A tyrosine on a helix of the target, with arginines and glutamates nearby, is the most distinctive residue of this site. The target is an ABM domain-containing protein from Methanomicrobiales, and the binder was a helical minibinder of 77 residues. All structures and binding effects described here were computed, not measured.

Target sequence: MPGIPDTPPRTRSPWPGRCSLEILVMPTIAPLAHIVTLTIRVRPAFIDRMRVIAHELLVSSRKEDGCIIYLTAESTETGGLFLITSVWRDQQAYETHRYSPYVRAFESQIAPEVLHGAASSKTWRNLG

Starting binder: SLERRAASLLRALSAFDGPLDSIREQLKEAYREMSGPEPEEAARRYQSLVREHATLARRYDRVLERLMEVLAAIAAQ

In silico complex, binder last:
Amino acid sequence: MPGIPDTPPRTRSPWPGRCSLEILVMPTIAPLAHIVTLTIRVRPAFIDRMRVIAHELLVSSRKEDGCIIYLTAESTETGGLFLITSVWRDQQAYETHRYSPYVRAFESQIAPEVLHGAASSKTWRNLG
Amino acid sequence: SLERRAASLLRALSAFDGPLDSIREQLKEAYREMSGPEPEEAARRYQSLVREHATLARRYDRVLERLMEVLAAIAAQ
Repeated sequence: MPGIPDTPPRTRSPWPGRCSLEILVMPTIAPLAHIVTLTIRVRPAFIDRMRVIAHELLVSSRKEDGCIIYLTAESTETGGLFLITSVWRDQQAYETHRYSPYVRAFESQIAPEVLHGAASSKTWRNLG
Repeated sequence: SLERRAASLLRALSAFDGPLDSIREQLKEAYREMSGPEPEEAARRYQSLVREHATLARRYDRVLERLMEVLAAIAAQ
């Protein structure tokens, strides 16, 4: 006959249940956050491979201390068009990422697709 | 051959991995130390490491630029 809680002790919680407190503890993107977008258009035959290597890049990037956000997406309108959006705590955090061996491995695998302007990298100022 | 030159440049890029990784680890440590007992010293060391990384990154970029030129030449064949 388990499952009947004993009357004592009532845990005395003096607060009215501020569940929203956890919502208020949000990561703050610093004013110096460095925002980067990379767009890459690959040929149809490369799409499946791009999905694999982009995921590997995402996994490795998210492990870096300075990586705040890392997102990878495919266009719903243009076949073979990929978007990588990332947010770094500062410019140097992005620079250390950019020169990592795993990033070079990714770049090496997409080099035939990017040699003639199939990729564009842009950096953005955080406006909040 | 252009292909041999590309391979040699790729090996040259790989030679930067050790030094870049060393600076990267020191940057991580200095950044963490800014929340420690000597934050002003940690901040100065962080900025010094940023400059060292930039110097090494410029050398890396020069090699990469040459590689991209060779790869473009191969593609034009």

That tyrosine, Tyr99, began against His53, Ala57, Tyr60 and Asp61 of the binder's second helix, while the first helix reached target residues including Arg89 and Arg104. Every substitution below was made in the binder, and each mutant was compared with the parent, the best design up to that point.

## Histidine at 71

Leu71→His, late in the second helix, was predicted to strengthen binding, and the mutant became the parent. Leucine had rested against the target's Leu115, whereas histidine found no steady partner. The contacts do not explain the gain.

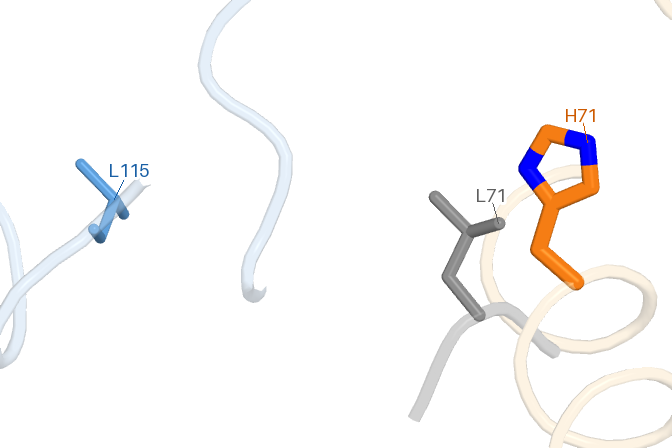
Leu71→His near target Leu115, with the old side chain gray, the new one orange and target residues blue. Only one of the repeated predictions is pictured each time, with dashes for its possible hydrogen bonds; only those that persist from model to model count as bonds in the text.

## Positions 13 and 61

With Leu13→Phe and Asp61→Ile, predicted affinity fell sharply, and the mutant could not be placed reliably on the target. Leu13 had only grazed the target's Arg104, but Asp61 had hydrogen-bonded to its Tyr99. Isoleucine cannot make that bond, a plausible cost, though either substitution could be responsible.

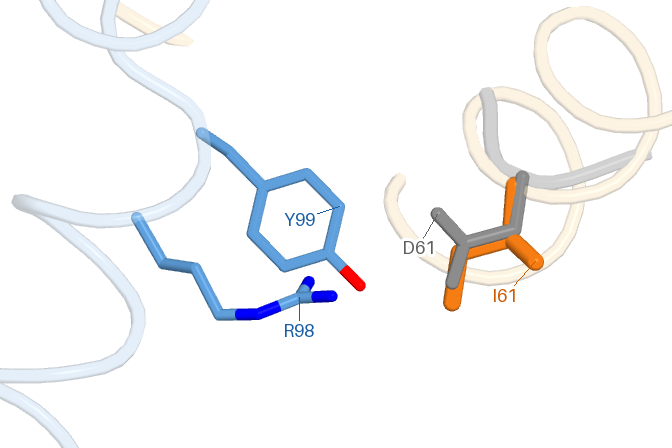
Asp61→Ile overlaid on the parent's pose, beside target Arg98 and Tyr99.

## Positions 50 and 57

Val50→Ser and Ala57→Gly made the modelled interaction stronger, and both were carried forward. Serine kept valine's packing against the target's Gln92 and added a hydrogen bond to it, while glycine only brushed Tyr99, where alanine had packed.

The binder also shifted. Its Leu20 settled against target Tyr99 and Arg104, and its Asp21 against Pro101, while binder Lys28, Tyr46 and Tyr60 lost contacts with Asp65, Asp90 and Arg104, respectively. Smaller side chains may have allowed this reseating, but their contributions cannot be separated.

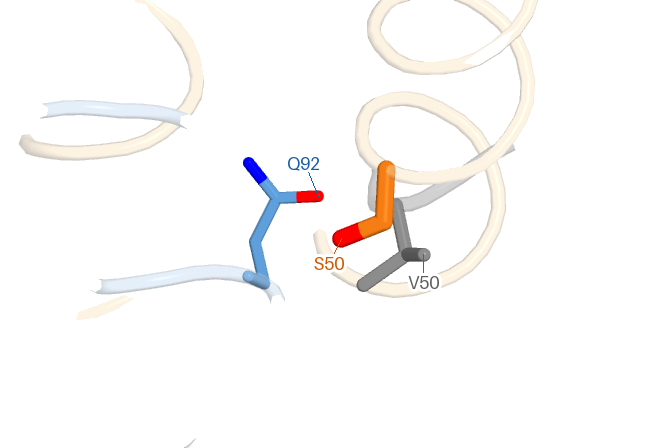
Val50→Ser beside target Gln92.

## Lysine at 20

Leu20→Lys, in the first helix, was predicted to weaken binding greatly, leaving no dependable model of the complex. Leucine had lain against the target's Tyr99 and Arg104. Lysine probably offered a poorer nonpolar surface, and would also bring positive charge toward the arginine.

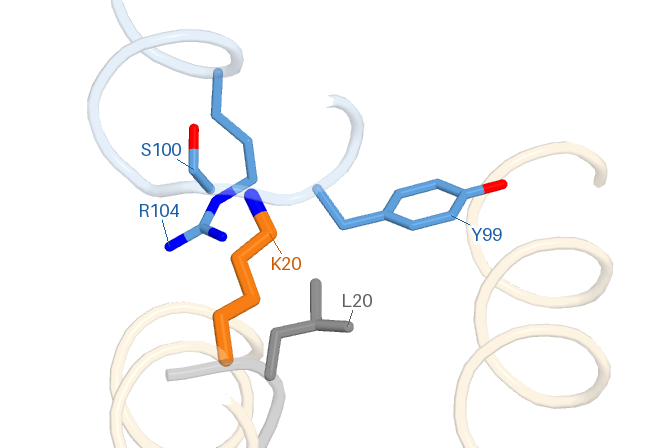
Leu20→Lys overlaid on the parent's pose, near target Tyr99, Ser100 and Arg104.

## Positions 61 and 64

The modelled interaction became much weaker with Asp61→Arg and Leu64→Tyr. Aspartate had formed a salt bridge with the target's Arg98 and a hydrogen bond with Tyr99; arginine lost both and put like charges close together. Tyrosine packed against target Glu107, which leucine had hardly reached. The charge reversal is the likelier culprit, though it was not tested alone.

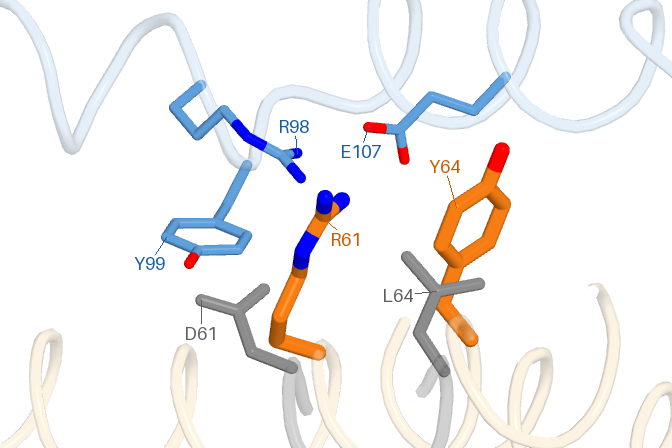
Asp61→Arg and Leu64→Tyr with target Arg98, Tyr99 and Glu107.

## Positions 17 and 60

Combining Asp17→Glu with Tyr60→Trp lowered predicted affinity steeply. The longer glutamate gave up aspartate's salt bridge to the target's Arg104. Tryptophan kept tyrosine's packing against target Tyr99 and Arg104 and reached Glu107 too, while binder Asp21 slipped off Pro101. Evidently, retaining a charge does not guarantee retaining a salt bridge, although tryptophan may share the blame.

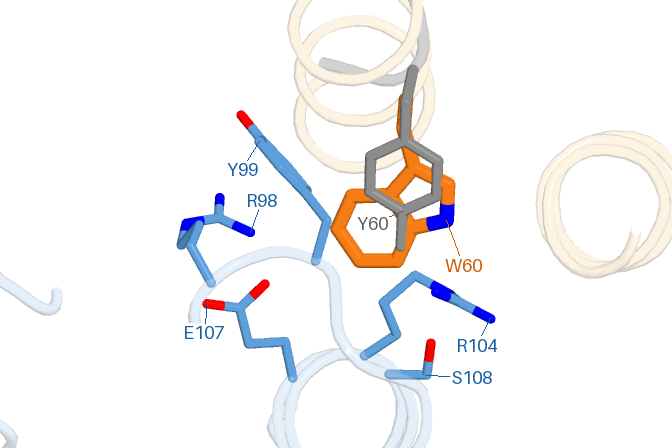
Tyr60→Trp among target Arg98, Tyr99, Arg104, Glu107 and Ser108.

## Aspartate at 20

Predicted affinity plunged with Leu20→Asp, and the binder's placement became uncertain. An acid might seem a natural partner for the target's Arg104, but leucine had been packing against both that residue and Tyr99. With either charge faring badly, the lost hydrophobic contact was the likelier cause.

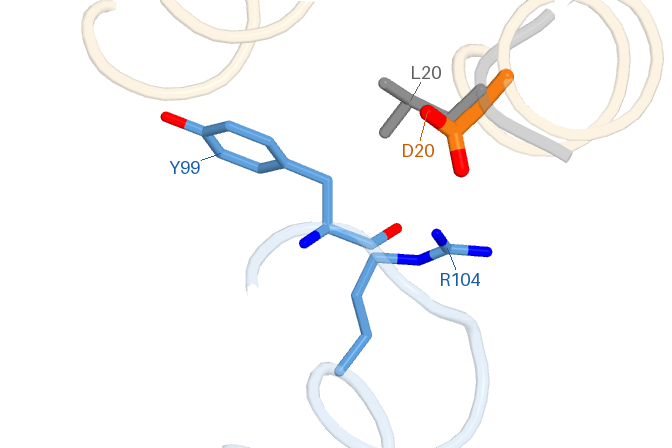
Leu20→Asp overlaid on the parent's pose, beside target Tyr99 and Arg104.

## Positions 21 and 60

Asp21→Arg together with Tyr60→Trp was predicted to weaken binding severely, and no convincing arrangement emerged. Asp21 had touched the target's Pro101 and paired with Arg104, which an arginine would be expected to repel. Tryptophan again replaced a ring lying against target Tyr99 and Arg104, so the loss cannot be assigned to one substitution.

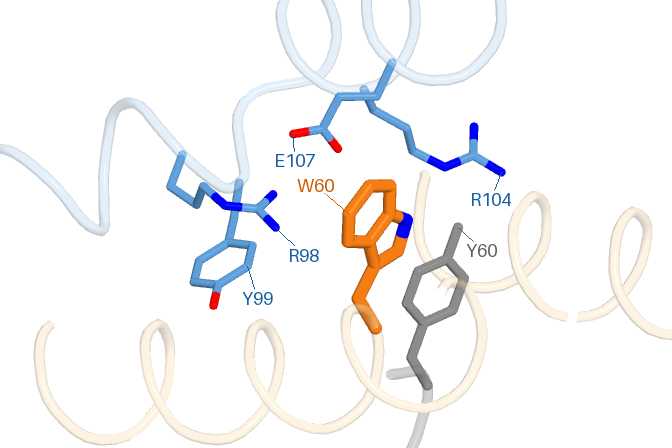
Tyr60→Trp with target Arg98, Tyr99, Arg104 and Glu107.

## Arginine at 60

Tyr60→Arg left the modelled interaction far weaker, with no reliable binding geometry. It replaced the ring that packed against the target's Tyr99 and Arg104 with a flexible, positive side chain, probably a poor fit so near Arg98 and Arg104.

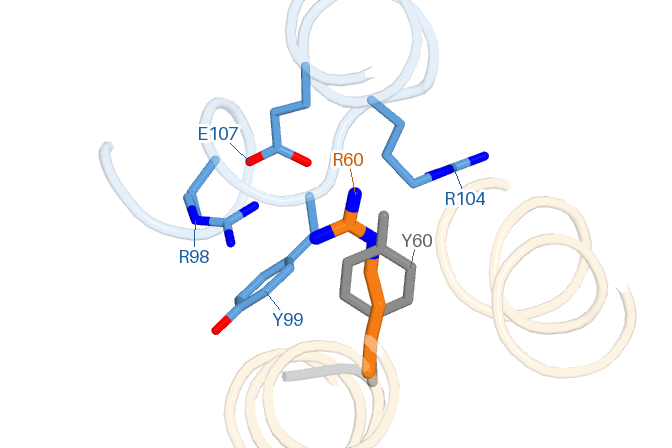
Tyr60→Arg overlaid on the parent's pose, near target Arg98, Tyr99, Arg104 and Glu107.

## Phenylalanine at 60

For Tyr60→Phe, predicted affinity dropped a long way, and the complex could not be modelled with confidence. Phenylalanine retains the ring that met the target's Tyr99 and Arg104 and lacks only the hydroxyl. That group therefore seemed important in these charged surroundings, although the parent's packing contacts alone did not show why.

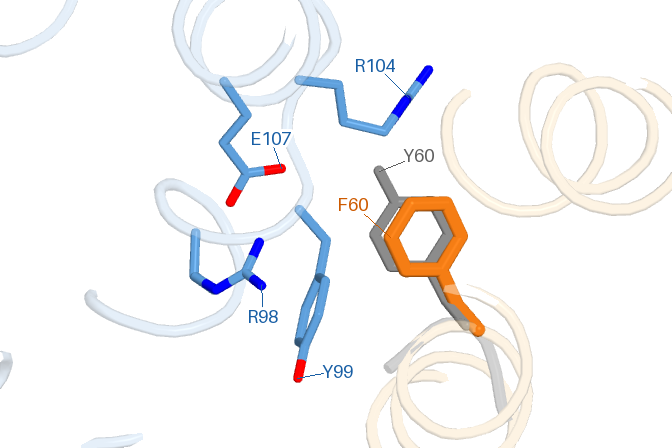
Tyr60→Phe overlaid on the parent's pose, near target Arg98, Tyr99, Arg104 and Glu107.

## Asparagine at 20

Leu20→Asn was predicted to weaken binding drastically, again without a trustworthy placement. Asparagine is uncharged and close to leucine in size, but polar. Taken with lysine and aspartate, it suggested that the surface formed by the target's Tyr99 and Arg104 needs a nonpolar partner here.

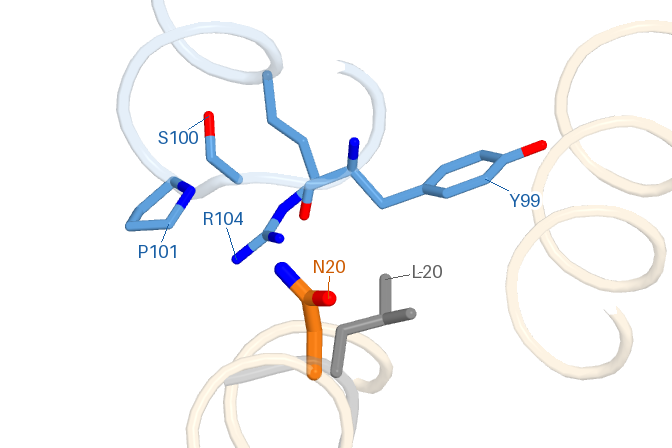
Leu20→Asn overlaid on the parent's pose, near target Tyr99, Ser100, Pro101 and Arg104.

## Tryptophan at 64

Leu64→Trp left predicted affinity about the same, so leucine stayed. It had only skimmed the target's Arg98 and Glu107, while tryptophan packed against Glu107. This tolerance of a large ring added to the suspicion that Asp61→Arg had caused the earlier loss alongside Leu64→Tyr.

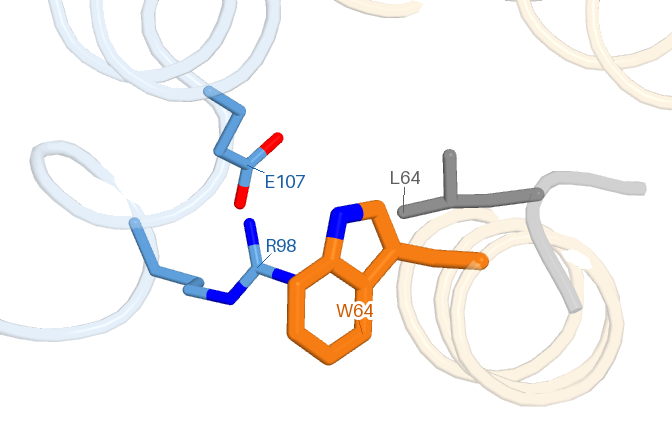
Leu64→Trp beside target Arg98 and Glu107.

## Positions 23 and 53

The modelled interaction was essentially unchanged by Ile23→Leu and His53→Gln, and neither was kept. Position 23 had no steady target contact either way. Glutamine still packed on the target's Glu95, but traded histidine's hydrogen bond to Gln92 and packing on Tyr99 for hydrogen bonds to the side chain and backbone of Thr96.

Elsewhere, binder Tyr46 replaced Tyr31 as a hydrogen-bond partner of target Arg89, and binder Asp21 left Pro101. Gains and losses apparently balanced.

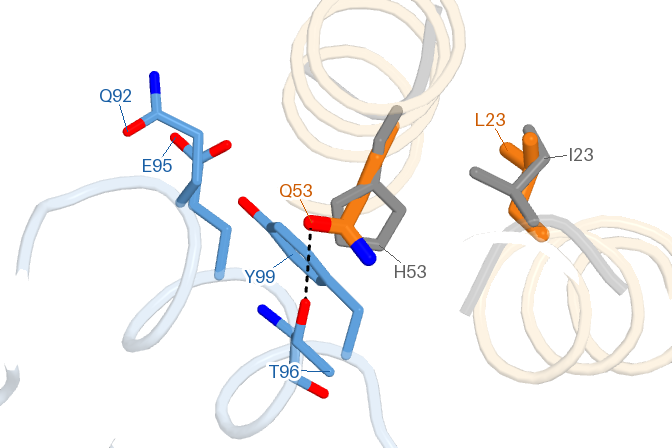
His53→Gln and Ile23→Leu, shown with target Gln92, Glu95, Thr96 and Tyr99.

## Positions 31 and 68

Predicted affinity rose with Tyr31→Arg and Met68→Phe, making this mutant the parent. Arginine lost tyrosine's hydrogen bond to the target's Arg89 but still packed there, despite their like charges, and formed a salt bridge with Asp65. Phenylalanine extended methionine's contact with target Pro112 to Ala111, a nonpolar patch suited to a ring.

Binder Leu64 also gained packing on Glu107, while binder Asp21 lost it on Pro101. Either substitution, or both, could have supplied the benefit.

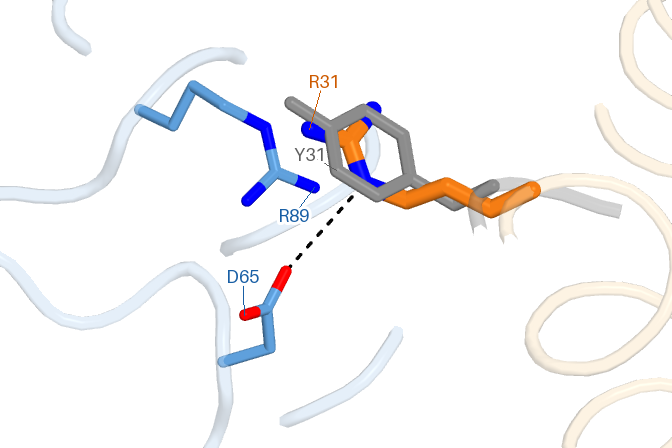
Tyr31→Arg with target Asp65 and Arg89.

## Positions 53 and 67

His53→Gln, this time with Leu67→Arg, made little difference to predicted binding and was not retained. Glutamine again exchanged contacts with target Gln92 and Tyr99 for hydrogen bonding to Thr96. Leu67 had packed against target Ser108 and Pro112, whereas arginine only brushed Glu107, Ser108 and Ile110. Binder Arg24, Leu27 and Arg31 also lost some packing, so the contacts do not readily explain the even result.

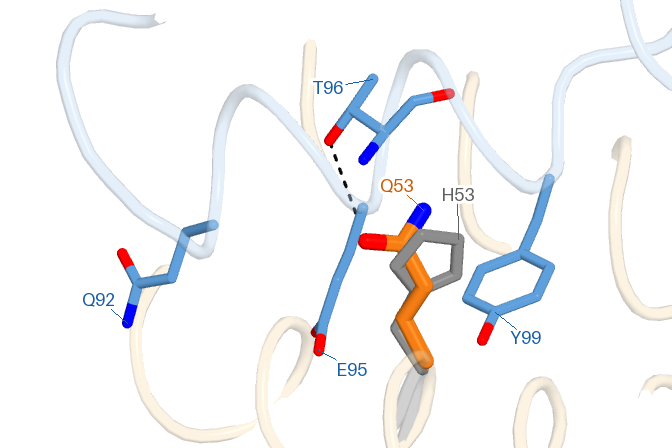
His53→Gln with target Gln92, Glu95, Thr96 and Tyr99.

## Glutamine at 10

Predicted affinity held roughly steady with Leu10→Gln, and the parent stood. Leucine's contact with the target's Ser108 disappeared, as did those of binder Leu64 with Glu107 and binder Phe68 with Ala111. These contacts presumably contributed little individually.

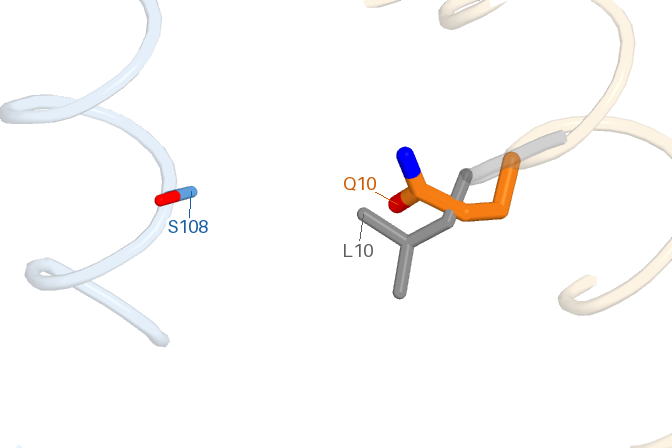
Leu10→Gln near target Ser108.

## Proline at 62

Arg62→Pro strengthened the modelled interaction and was carried forward. Neither side chain made steady contact with the target, but farther along the second helix, Leu67 and His71 gained packing on target Ala111, and Phe68 on Ile110. Proline often kinks a helix, so it may have tilted this end toward the target.

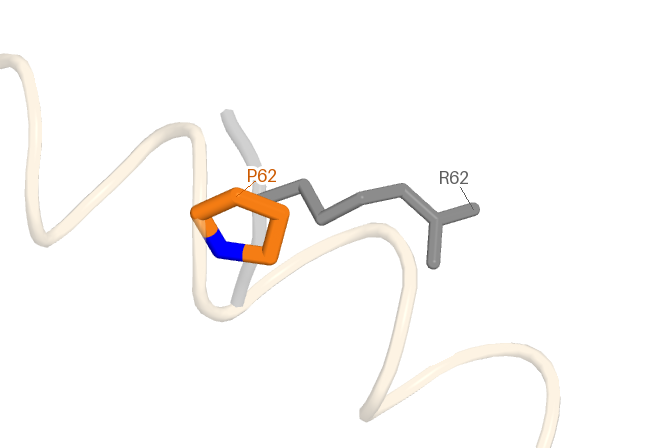
Arg62→Pro, with no target residue close enough to be drawn.

## Asparagine at 61

Asp61→Asn was predicted to weaken binding heavily, and the binder no longer had a well-defined position. Asparagine has nearly aspartate's shape and could still hydrogen-bond to the target's Tyr99, but cannot form the salt bridge with Arg98. This pointed to the negative charge as the key feature, consistent with the isoleucine and arginine mutants.

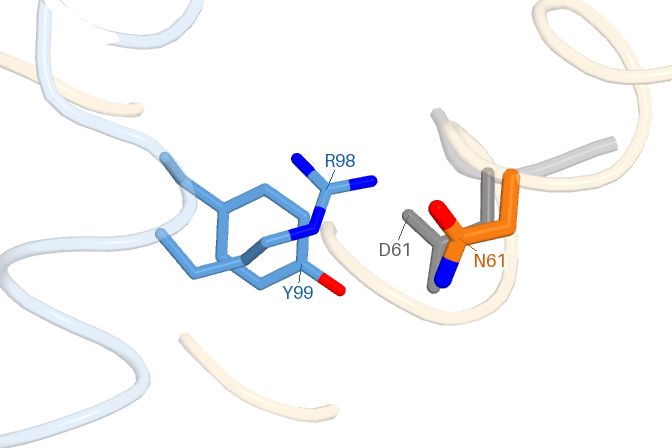
Asp61→Asn overlaid on the parent's pose, beside target Arg98 and Tyr99.

## Aspartate at 31

With Arg31→Asp, the modelled interaction got much weaker. Aspartate turned the like-charge encounter with the target's Arg89 into a salt bridge, but gave up packing there and the bridge to Asp65. Binder Arg24 also lost contact with target Ser100 and Pro101. Since tyrosine and arginine had both packed on Arg89, reach may matter more here than matching its charge.

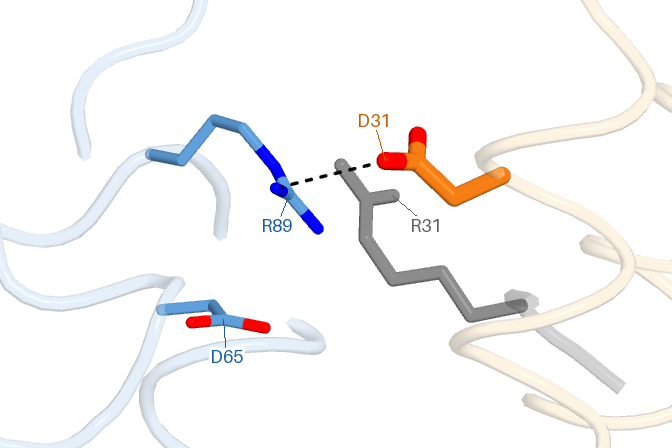
Arg31→Asp with target Asp65 and Arg89.

## What the predictions favor

The best design was the Arg62→Pro mutant, which also carried Tyr31→Arg, Val50→Ser, Ala57→Gly, Met68→Phe and Leu71→His. Its interface was confidently modelled, and its predicted binding was far stronger than the starting binder's.

Final binder: SLERRAASLLRALSAFDGPLDSIREQLKEARREMSGPEPEEAARRYQSLSREHATLGRRYDPVLERLFEVHAAIAAQ

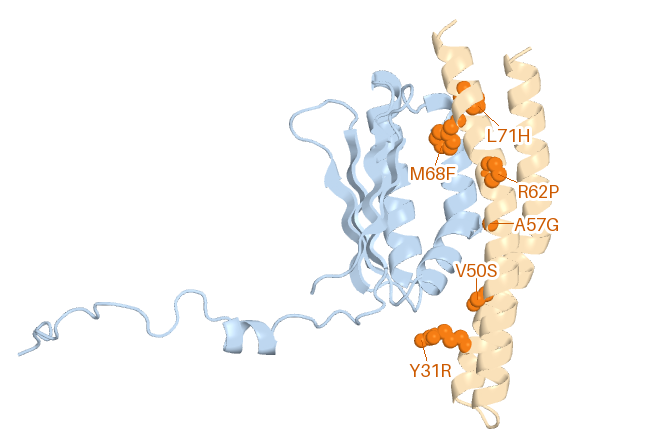
The final complex, with the target pale blue, the binder pale orange and side chains that differ from the start as orange spheres.

The predictions favor a core built around the target's Tyr99 and its neighboring arginines. On the binder, that means hydrophobic leucine at 20, aspartate at 61 facing Arg98, and tyrosine at 60, which in the final model also hydrogen-bonded to Glu107. Aspartates at 17 and 21 paired with Arg104 and look worth keeping, though neither was changed alone.

Around that core, the models favor small residues at 50 and 57, a hydrogen-bonding side chain at 53, and long arginines at 24 and 31 reaching the target's Glu64 and Asp65. Proline at 62 appears to help the end of the second helix, including Phe68, cover the target's nonpolar stretch from Ile110 to Val114. Binder positions 10, 64 and 67 look more forgiving.

They argue against polar or charged residues at binder position 20, aspartate at 31, removing the negative charge at 61, and replacing Tyr60, even with phenylalanine.